An aspartate on a helix, beside a largely hydrophobic loop, marked the site where a nanobody (VHH) was modelled against a META domain-containing protein from Flavobacterium. All structures and binding effects here were computed, and none was measured.

Target sequence: MKKVTLSLLTLALVSIGCNTAKKTTATASLEGTKWKLVELNGKPVSQTQMGKDVYLQLDAKDHRISGFSGCNGFGGTYTLKEGSRIELSQLMGTLMACPDLDTETAFLEVLRTVDNYNHNGKTLQLNKARMAPLAKFEAAK

Starting nanobody: QVQLQESGGGLVQAGGSLRLSCAVSGISQKWQRSYWYRQAPGKQRELVAIIYRDLVKWYADSAKGRFTISRDNTKNTVYLQMDNLKPEDTAVYYCNAYEPYKHYWGQGTQVTVSS

Predicted complex (target, then binder):
Amino acid sequence: MKKVTLSLLTLALVSIGCNTAKKTTATASLEGTKWKLVELNGKPVSQTQMGKDVYLQLDAKDHRISGFSGCNGFGGTYTLKEGSRIELSQLMGTLMACPDLDTETAFLEVLRTVDNYNHNGKTLQLNKARMAPLAKFEAAK
Amino acid sequence: QVQLQESGGGLVQAGGSLRLSCAVSGISQKWQRSYWYRQAPGKQRELVAIIYRDLVKWYADSAKGRFTISRDNTKNTVYLQMDNLKPEDTAVYYCNAYEPYKHYWGQGTQVTVSS
């Protein structure tokens, strides 16, 4: 009698755990999420020749942006303001050459240009004013 | 107007060496990236080597250990030293210089490696 009721509740807790996992995968926060680049300046982006995704991540603890831009890791600072505004600054990275330098150059230039975002828990768009999105991302992990 | 002129190609026996030159004119004195590409008959153009900020270099696996890219800023010239040449290195070699968002191409120089 004791084992059966606990086993059913344990299965329900596993389902609750699965629901938690589904909630986590269904809704990603703007900060903390690894945002994989999927479109840049209106063109699809595939995995780099090094087999790595181009991505960014915003760390709420220290207000730093970091990621991989194509050939190099990069970092900087970000500020969020009312009305879905974002400012990215002090963008710096390591110095390596690789075949994906054109993507890296364009991506970092977009990050220096954008001033607002749109986020729905699965996707992130970075924009300049009311222009078409300059970069589109999907939540990774 | 930016112009690139390759030279130094020719016919060489397998195991031999060639040094390609690419004279660059009409570009910013501080351009930061130069490339060598090649195109073999019936194949798509492929990237062979990069020099970035005069010092940082990248090579395709087919070139690594045999080819050396270099740049002389006093002459605005990019070089490709090709050693231990193989018949599969036979191609037209193109240099390329990049200014942000635009690639400039030379006309190419033929390299033919006989067995």
């Amino acid at each position: 009698m004791k084992k059966v009721t606990l086993s059913l509740l344990t299965l329900a807790l596993v389902s609750i755990g699965c629901n938690t996992a589904k909630k986590t995968t269904a809704t990603a926060s703007l900060e903390g999420t690894k945002w994989k680049l999927v479109e840049l300046n209106g063109k699809p982006v595939s995995q780099t020749q090094m087999g790595k995704d181009v991505y960014l991540q915003l760390d709420a603890k220290d207000h730093r942006i970091s990621g991989f831009s194509g050939c190099n890791g990069f970092g900087g600072t970000y500020t969020l303001k009312e009305g879905s505004r974002i400012e990215l600054s002090q963008l710096m990275g390591t110095l390596m050459a690789c075949p994906d330098l054109d993507t890296e150059t364009a991506f970092l230039e977009v990050l220096r240009t954008v001033d607002n975002y749109n986020h729905n828990g699965k996707t992130l768009q970075l924009n300049k004013a009311r222009m078409a999105p300059l970069a589109k991302f999907e939540a990774a992990k | 107007q930016v112009q690139l002129q390759e030279s130094g190609g020719g016919l060489v026996q397998a195991g031999g060496s060639l040094r390609l030159s690419c004279a660059v004119s009409g570009i910013s004195q501080k351009w930061q990236r130069s490339y060598w590409y090649r195109q073999a008959p019936g194949k798509q153009r492929e990237l062979v080597a990069i020099i970035y900020r005069d010092l940082v270099k990248w090579y395709a696996d087919s070139a690594k250990g045999r080819f050396t890219i270099s740049r002389d800023n006093t002459k605005n010239t990019v070089y490709l030293q090709m050693d231990n040449l193989k018949p599969e290195d036979t191609a037209v070699y193109y240099c390329n210089a990049y200014e942000p968002y635009k690639h400039y191409w030379g006309q190419g120089t033929q390299v033919t490696v006989s067995s």

Numbering ran sequentially along each chain, without an antibody scheme. The aspartate, target Asp102, initially met binder Arg33 and His103, while binder CDR2 and framework Leu47 covered the target loop from Leu95 to Pro99. Each round started from the baseline, the best design so far.

Round 1 altered the binder by Val56Glu/Tyr101Leu. Val56 in CDR2 had rested on target Leu95, Met96 and Ala97, and Tyr101 in CDR3 had grazed target Thr105 and Glu109. The predicted grip was thereby greatly loosened. No reliable pose emerged. A carboxylate may have suited the hydrophobic loop poorly, but neither substitution was tested alone.

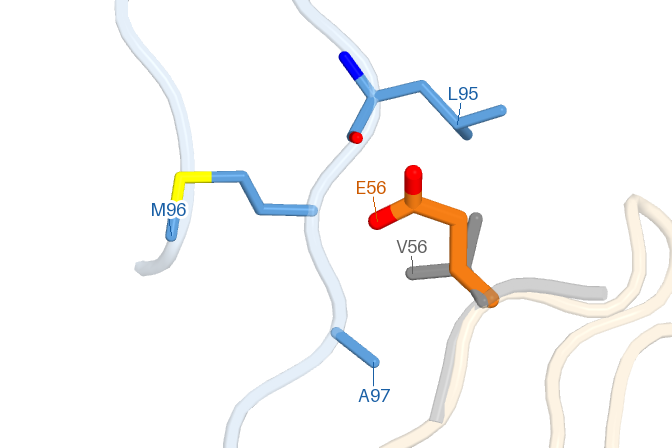
Val56Glu beside target Leu95, Met96 and Ala97, with the old side chain gray, the new one orange and target residues blue. These views use one predicted model apiece and draw its polar contacts as dashes; only those that persist from model to model count as bonds in the text.

Round 2 tried Arg33Phe/Lys102Gly. Arg33 in CDR1 had lain against target Leu101, salt-bridged Asp102 and hydrogen-bonded Thr105; binder Lys102 had no lasting contact. Once both were in the sequence, predicted affinity was far lower. The binder could not be placed with confidence, perhaps for want of the arginine's polar bonds, though the glycine could have contributed.

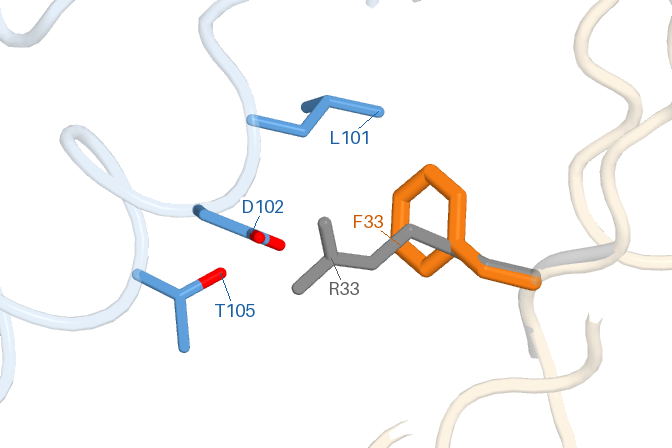
Arg33Phe with target Leu101, Asp102 and Thr105.

Round 3 introduced Tyr52Ala/Tyr101Pro, replacing a CDR2 ring that leaned on target Leu95 and the CDR3 ring that skimmed the helix. The variant behaved in the model as a severely compromised binder. Its pose was uncertain. Proline may have distorted CDR3, or alanine may have been too small.

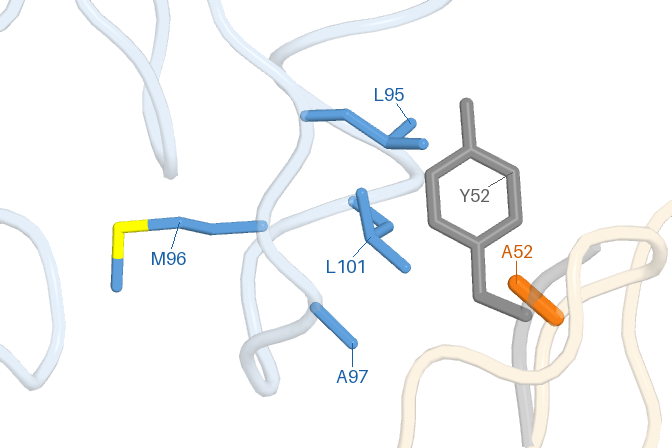
Tyr52Ala with target Leu95, Met96, Ala97 and Leu101.

Round 4 made Arg33Met alone, changing the partner of target Leu101, Asp102 and Thr105. Following this substitution, predicted binding was sharply reduced, with no dependable pose. Methionine is long and flexible but uncharged, which suggested that arginine's polar head mattered.

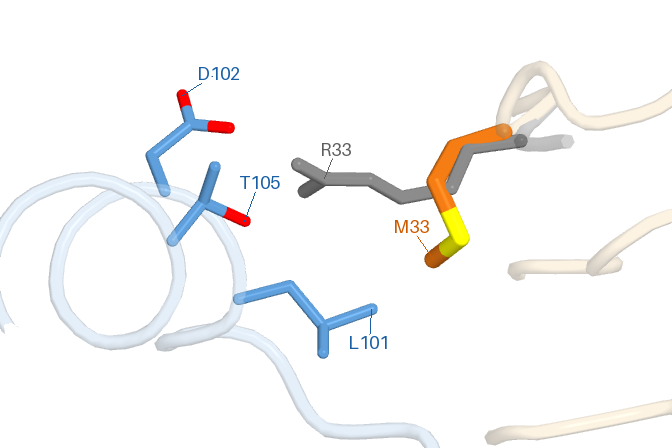
Arg33Met with target Leu101, Asp102 and Thr105.

Round 5 tested Tyr98Trp in CDR3, where the tyrosine had only brushed target Asp102 and Thr105. All told, the variant was predicted to bind more strongly, and it became the baseline. Trp98 settled against Thr105, probably because the larger ring reached the threonine more fully.

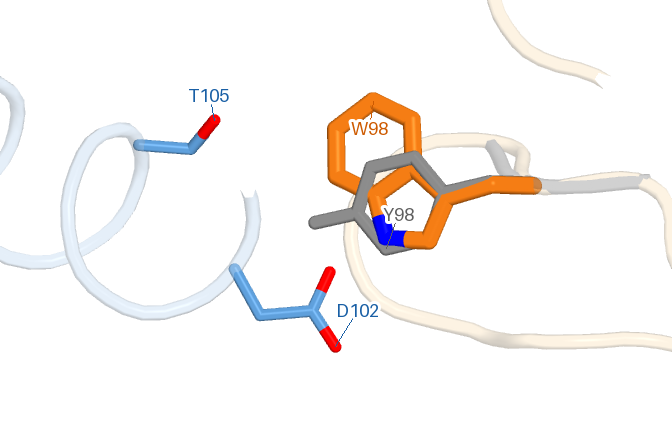
Tyr98Trp with target Asp102 and Thr105.

Round 6 altered the binder by Val56Arg, at the contact with target Leu95, Met96 and Ala97. Its modelled grip was much weakened, and no convincing complex formed. The long, charged side chain may have lacked room among its neighbours in this baseline.

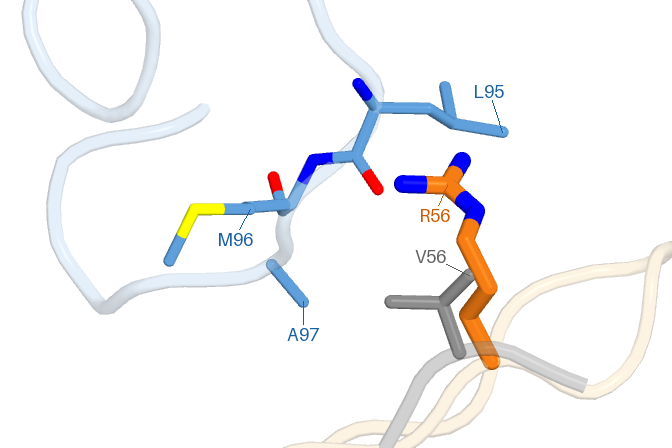
Val56Arg with target Leu95, Met96 and Ala97.

In round 7, Tyr101Phe took the hydroxyl off a binder ring that now lay on target Thr105. With it in the sequence, expected affinity was about the same, and the baseline stood. Phe101 touched target Thr105, Ala106 and Glu109, so the hydroxyl appeared dispensable and the wider contact brought no evident gain.

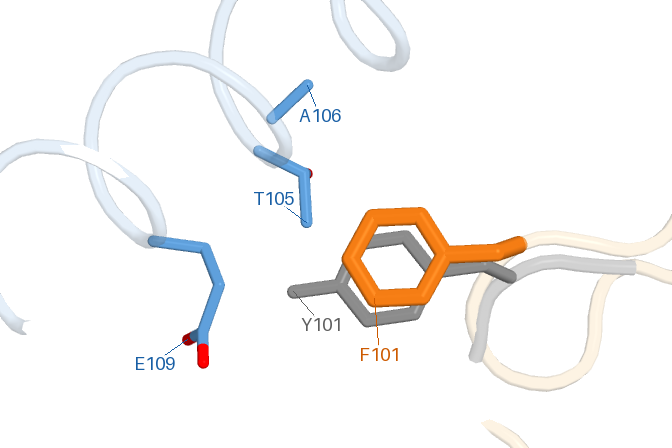
Tyr101Phe with target Thr105, Ala106 and Glu109.

Round 8 tried Arg33Phe by itself. Besides its original contacts, the arginine by then hydrogen-bonded the backbone of target Leu101. The variant was modelled as a far poorer binder, without a trustworthy pose. A nonpolar ring apparently could not replace the salt bridge and hydrogen bonds.

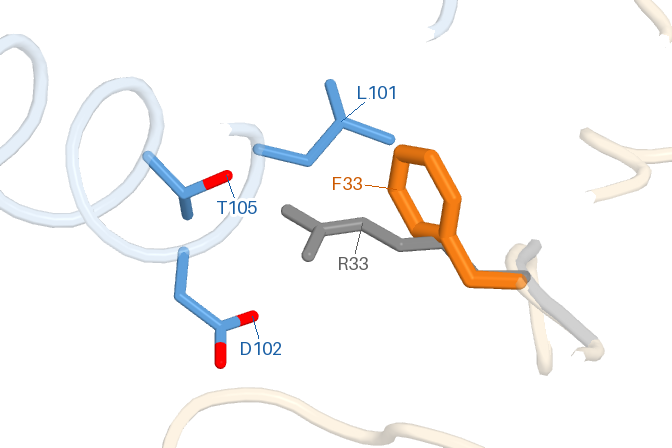
Arg33Phe beside target Leu101, Asp102 and Thr105.

Round 9 made Ile50Val, shortening a CDR2 residue nestled against target Ala97, Cys98 and Leu101. Following the change, computed binding fell steeply. The binder had no well-defined placement, suggesting that isoleucine's extra carbon filled an important space between loop and helix.

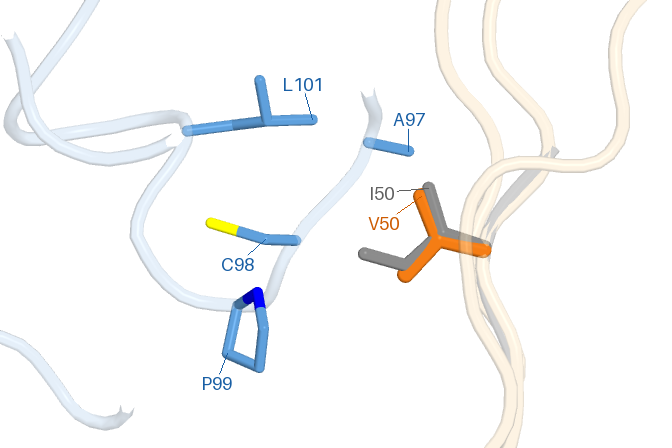
Ile50Val with target Ala97, Cys98, Pro99 and Leu101.

Round 10 introduced Tyr52Val where the ring had leaned on target Leu95. Overall, the variant bound more strongly in the prediction and was carried forward. Val52 only grazed target Ala97 and Leu101, so its contacts did not explain the gain. Less bulk may have let CDR2 sit more comfortably.

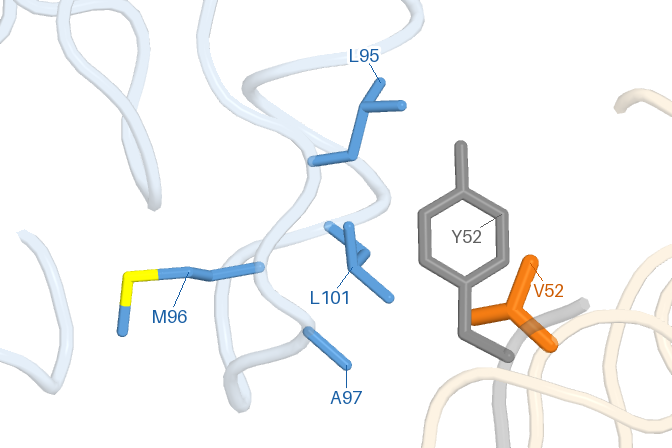
Tyr52Val with target Leu95, Met96, Ala97 and Leu101.

Round 11 altered this new baseline by Val56Arg, with the valine now resting on target Met96 and Ala97. The predicted grip stayed much as it was, and the substitution was not kept. Arg56 lay along target Leu95 and hydrogen-bonded its backbone. The contrast with round 6 suggested that the smaller residue at binder position 52 had made room for arginine.

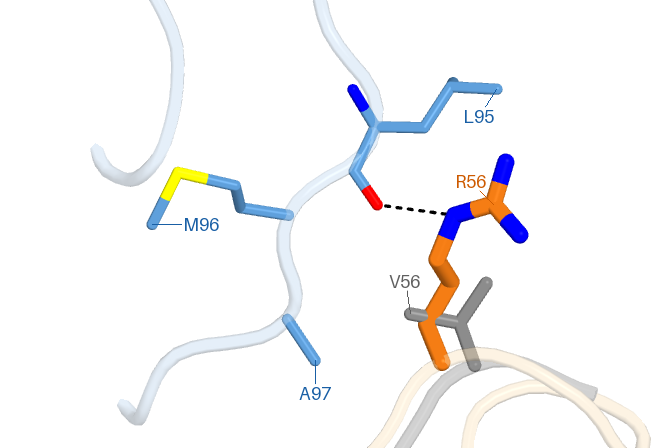
Val56Arg beside target Leu95, Met96 and Ala97.

In round 12, Tyr101Ser removed the binder ring covering target Thr105 and Ala106. Once serine was in place, computed affinity was essentially unchanged, and the baseline kept its tyrosine. Ser101 made no lasting contact, implying that this ring contributed little.

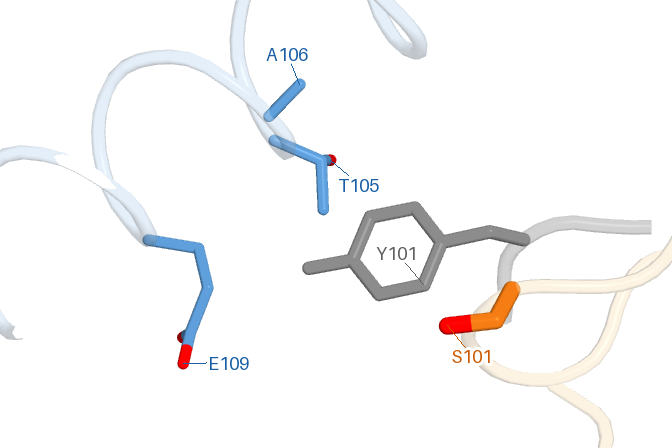
Tyr101Ser with target Thr105, Ala106 and Glu109.

Round 13 combined Arg53Gly/Val56Arg in CDR2. Arg53 no longer had a steady partner, while Val56 touched target Met96 and Ala97. The variant behaved as an improved binder in the model and became the baseline. Gly53 made no steady contact, Arg56 lay against target Leu95, and binder Arg33 lost its hydrogen bond to the target Leu101 backbone. Since Val56Arg alone had been neutral, the gain seemed to need glycine, which perhaps eased the turn or removed repulsion between nearby arginines.

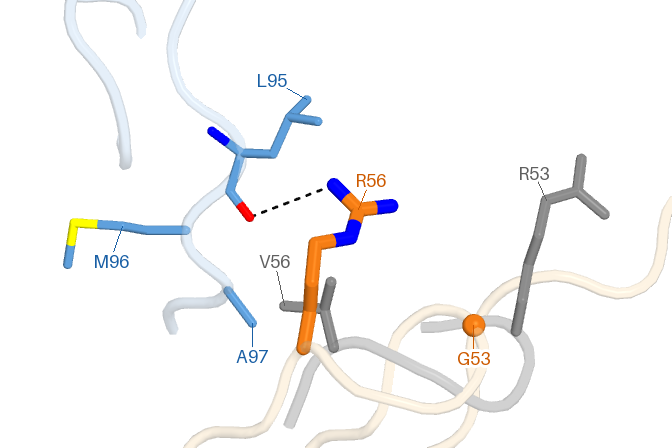
Arg53Gly/Val56Arg with target Leu95, Met96 and Ala97.

Round 14 made Arg56Tyr at the contact with target Leu95. Following this exchange, predicted binding was reduced, so arginine stayed. Tyr56 also lay on Leu95, leaving the loss unexplained by contacts alone.

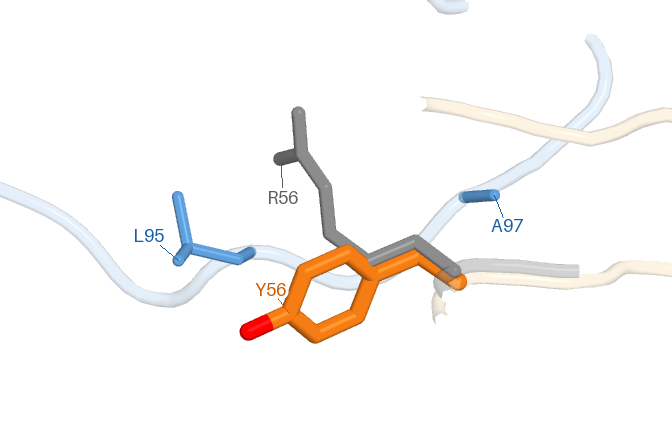
Arg56Tyr with target Leu95 and Ala97.

Round 15 tested Tyr35Trp in CDR1, where the tyrosine had lightly touched target Leu101 and Asp102. All told, the variant was predicted to bind far more weakly. Trp35 and binder Ile50 gained contact with target Leu101, as did binder Val52 with target Ala97. However, binder Arg33 lost its salt bridge to Asp102, and binder Tyr101 left target Ala106. The bulkier ring probably shifted the interface, with the added packing failing to repay the broken charge pair.

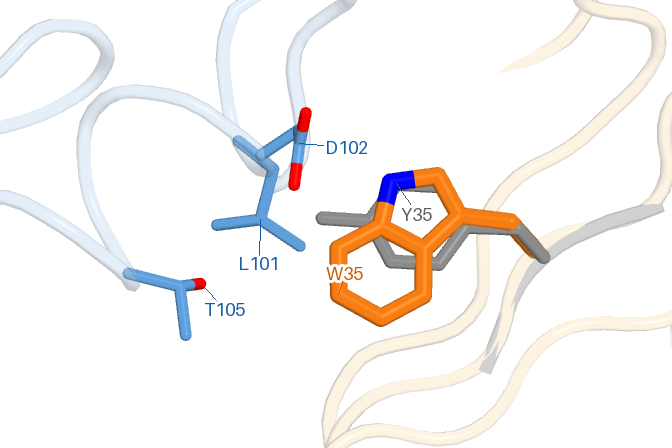
Tyr35Trp with target Leu101, Asp102 and Thr105.

Round 16 altered the binder by Trp58Val, replacing a CDR2 ring that spanned target Ala97, Cys98 and Pro99. The modelled grip was thereby greatly loosened, and no credible pose remained. Valine was presumably too small to cover that stretch.

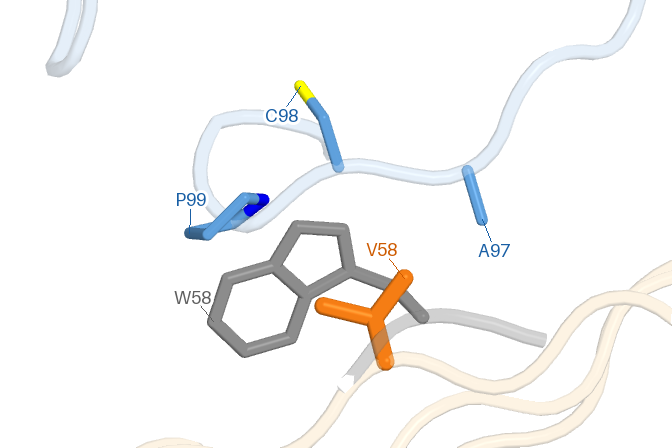
Trp58Val with target Ala97, Cys98 and Pro99.

The best design came from round 13 and carried Tyr52Val/Arg53Gly/Val56Arg/Tyr98Trp. It was predicted to bind far better than the starting nanobody, with a confidently modelled interface.

Final sequence: QVQLQESGGGLVQAGGSLRLSCAVSGISQKWQRSYWYRQAPGKQRELVAIIVGDLRKWYADSAKGRFTISRDNTKNTVYLQMDNLKPEDTAVYYCNAWEPYKHYWGQGTQVTVSS

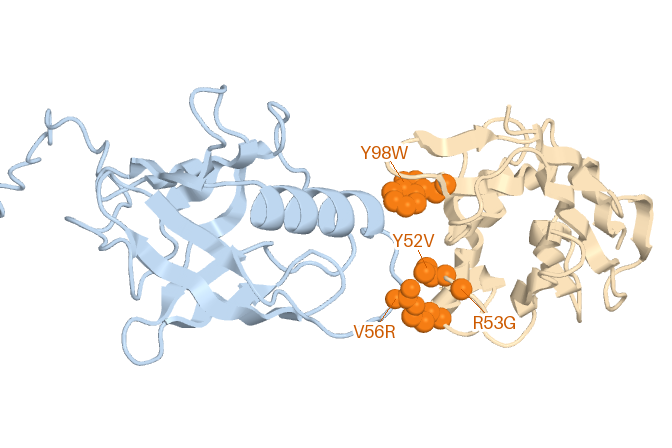
The whole final complex, with the target pale blue, the binder pale orange and side chains that differ from the start as orange spheres.

Against the target helix, the predictions favored arginine at binder position 33, pairing with Asp102 and bonding to Thr105, and tryptophan at position 98, resting on Thr105. Against the loop, they favored isoleucine at 50 and a broad tryptophan ring at 58. Binder Leu47 and His103 also made contact but were never varied. In CDR2, the preferred combination was valine at 52, glycine at 53 and arginine at 56, while binder position 101 tolerated phenylalanine or serine. The changes to avoid, by these predictions, were nonpolar replacements at 33, smaller side chains at 50 or 58, arginine at 56 alongside Tyr52, and extra bulk at 35 that cost the salt bridge.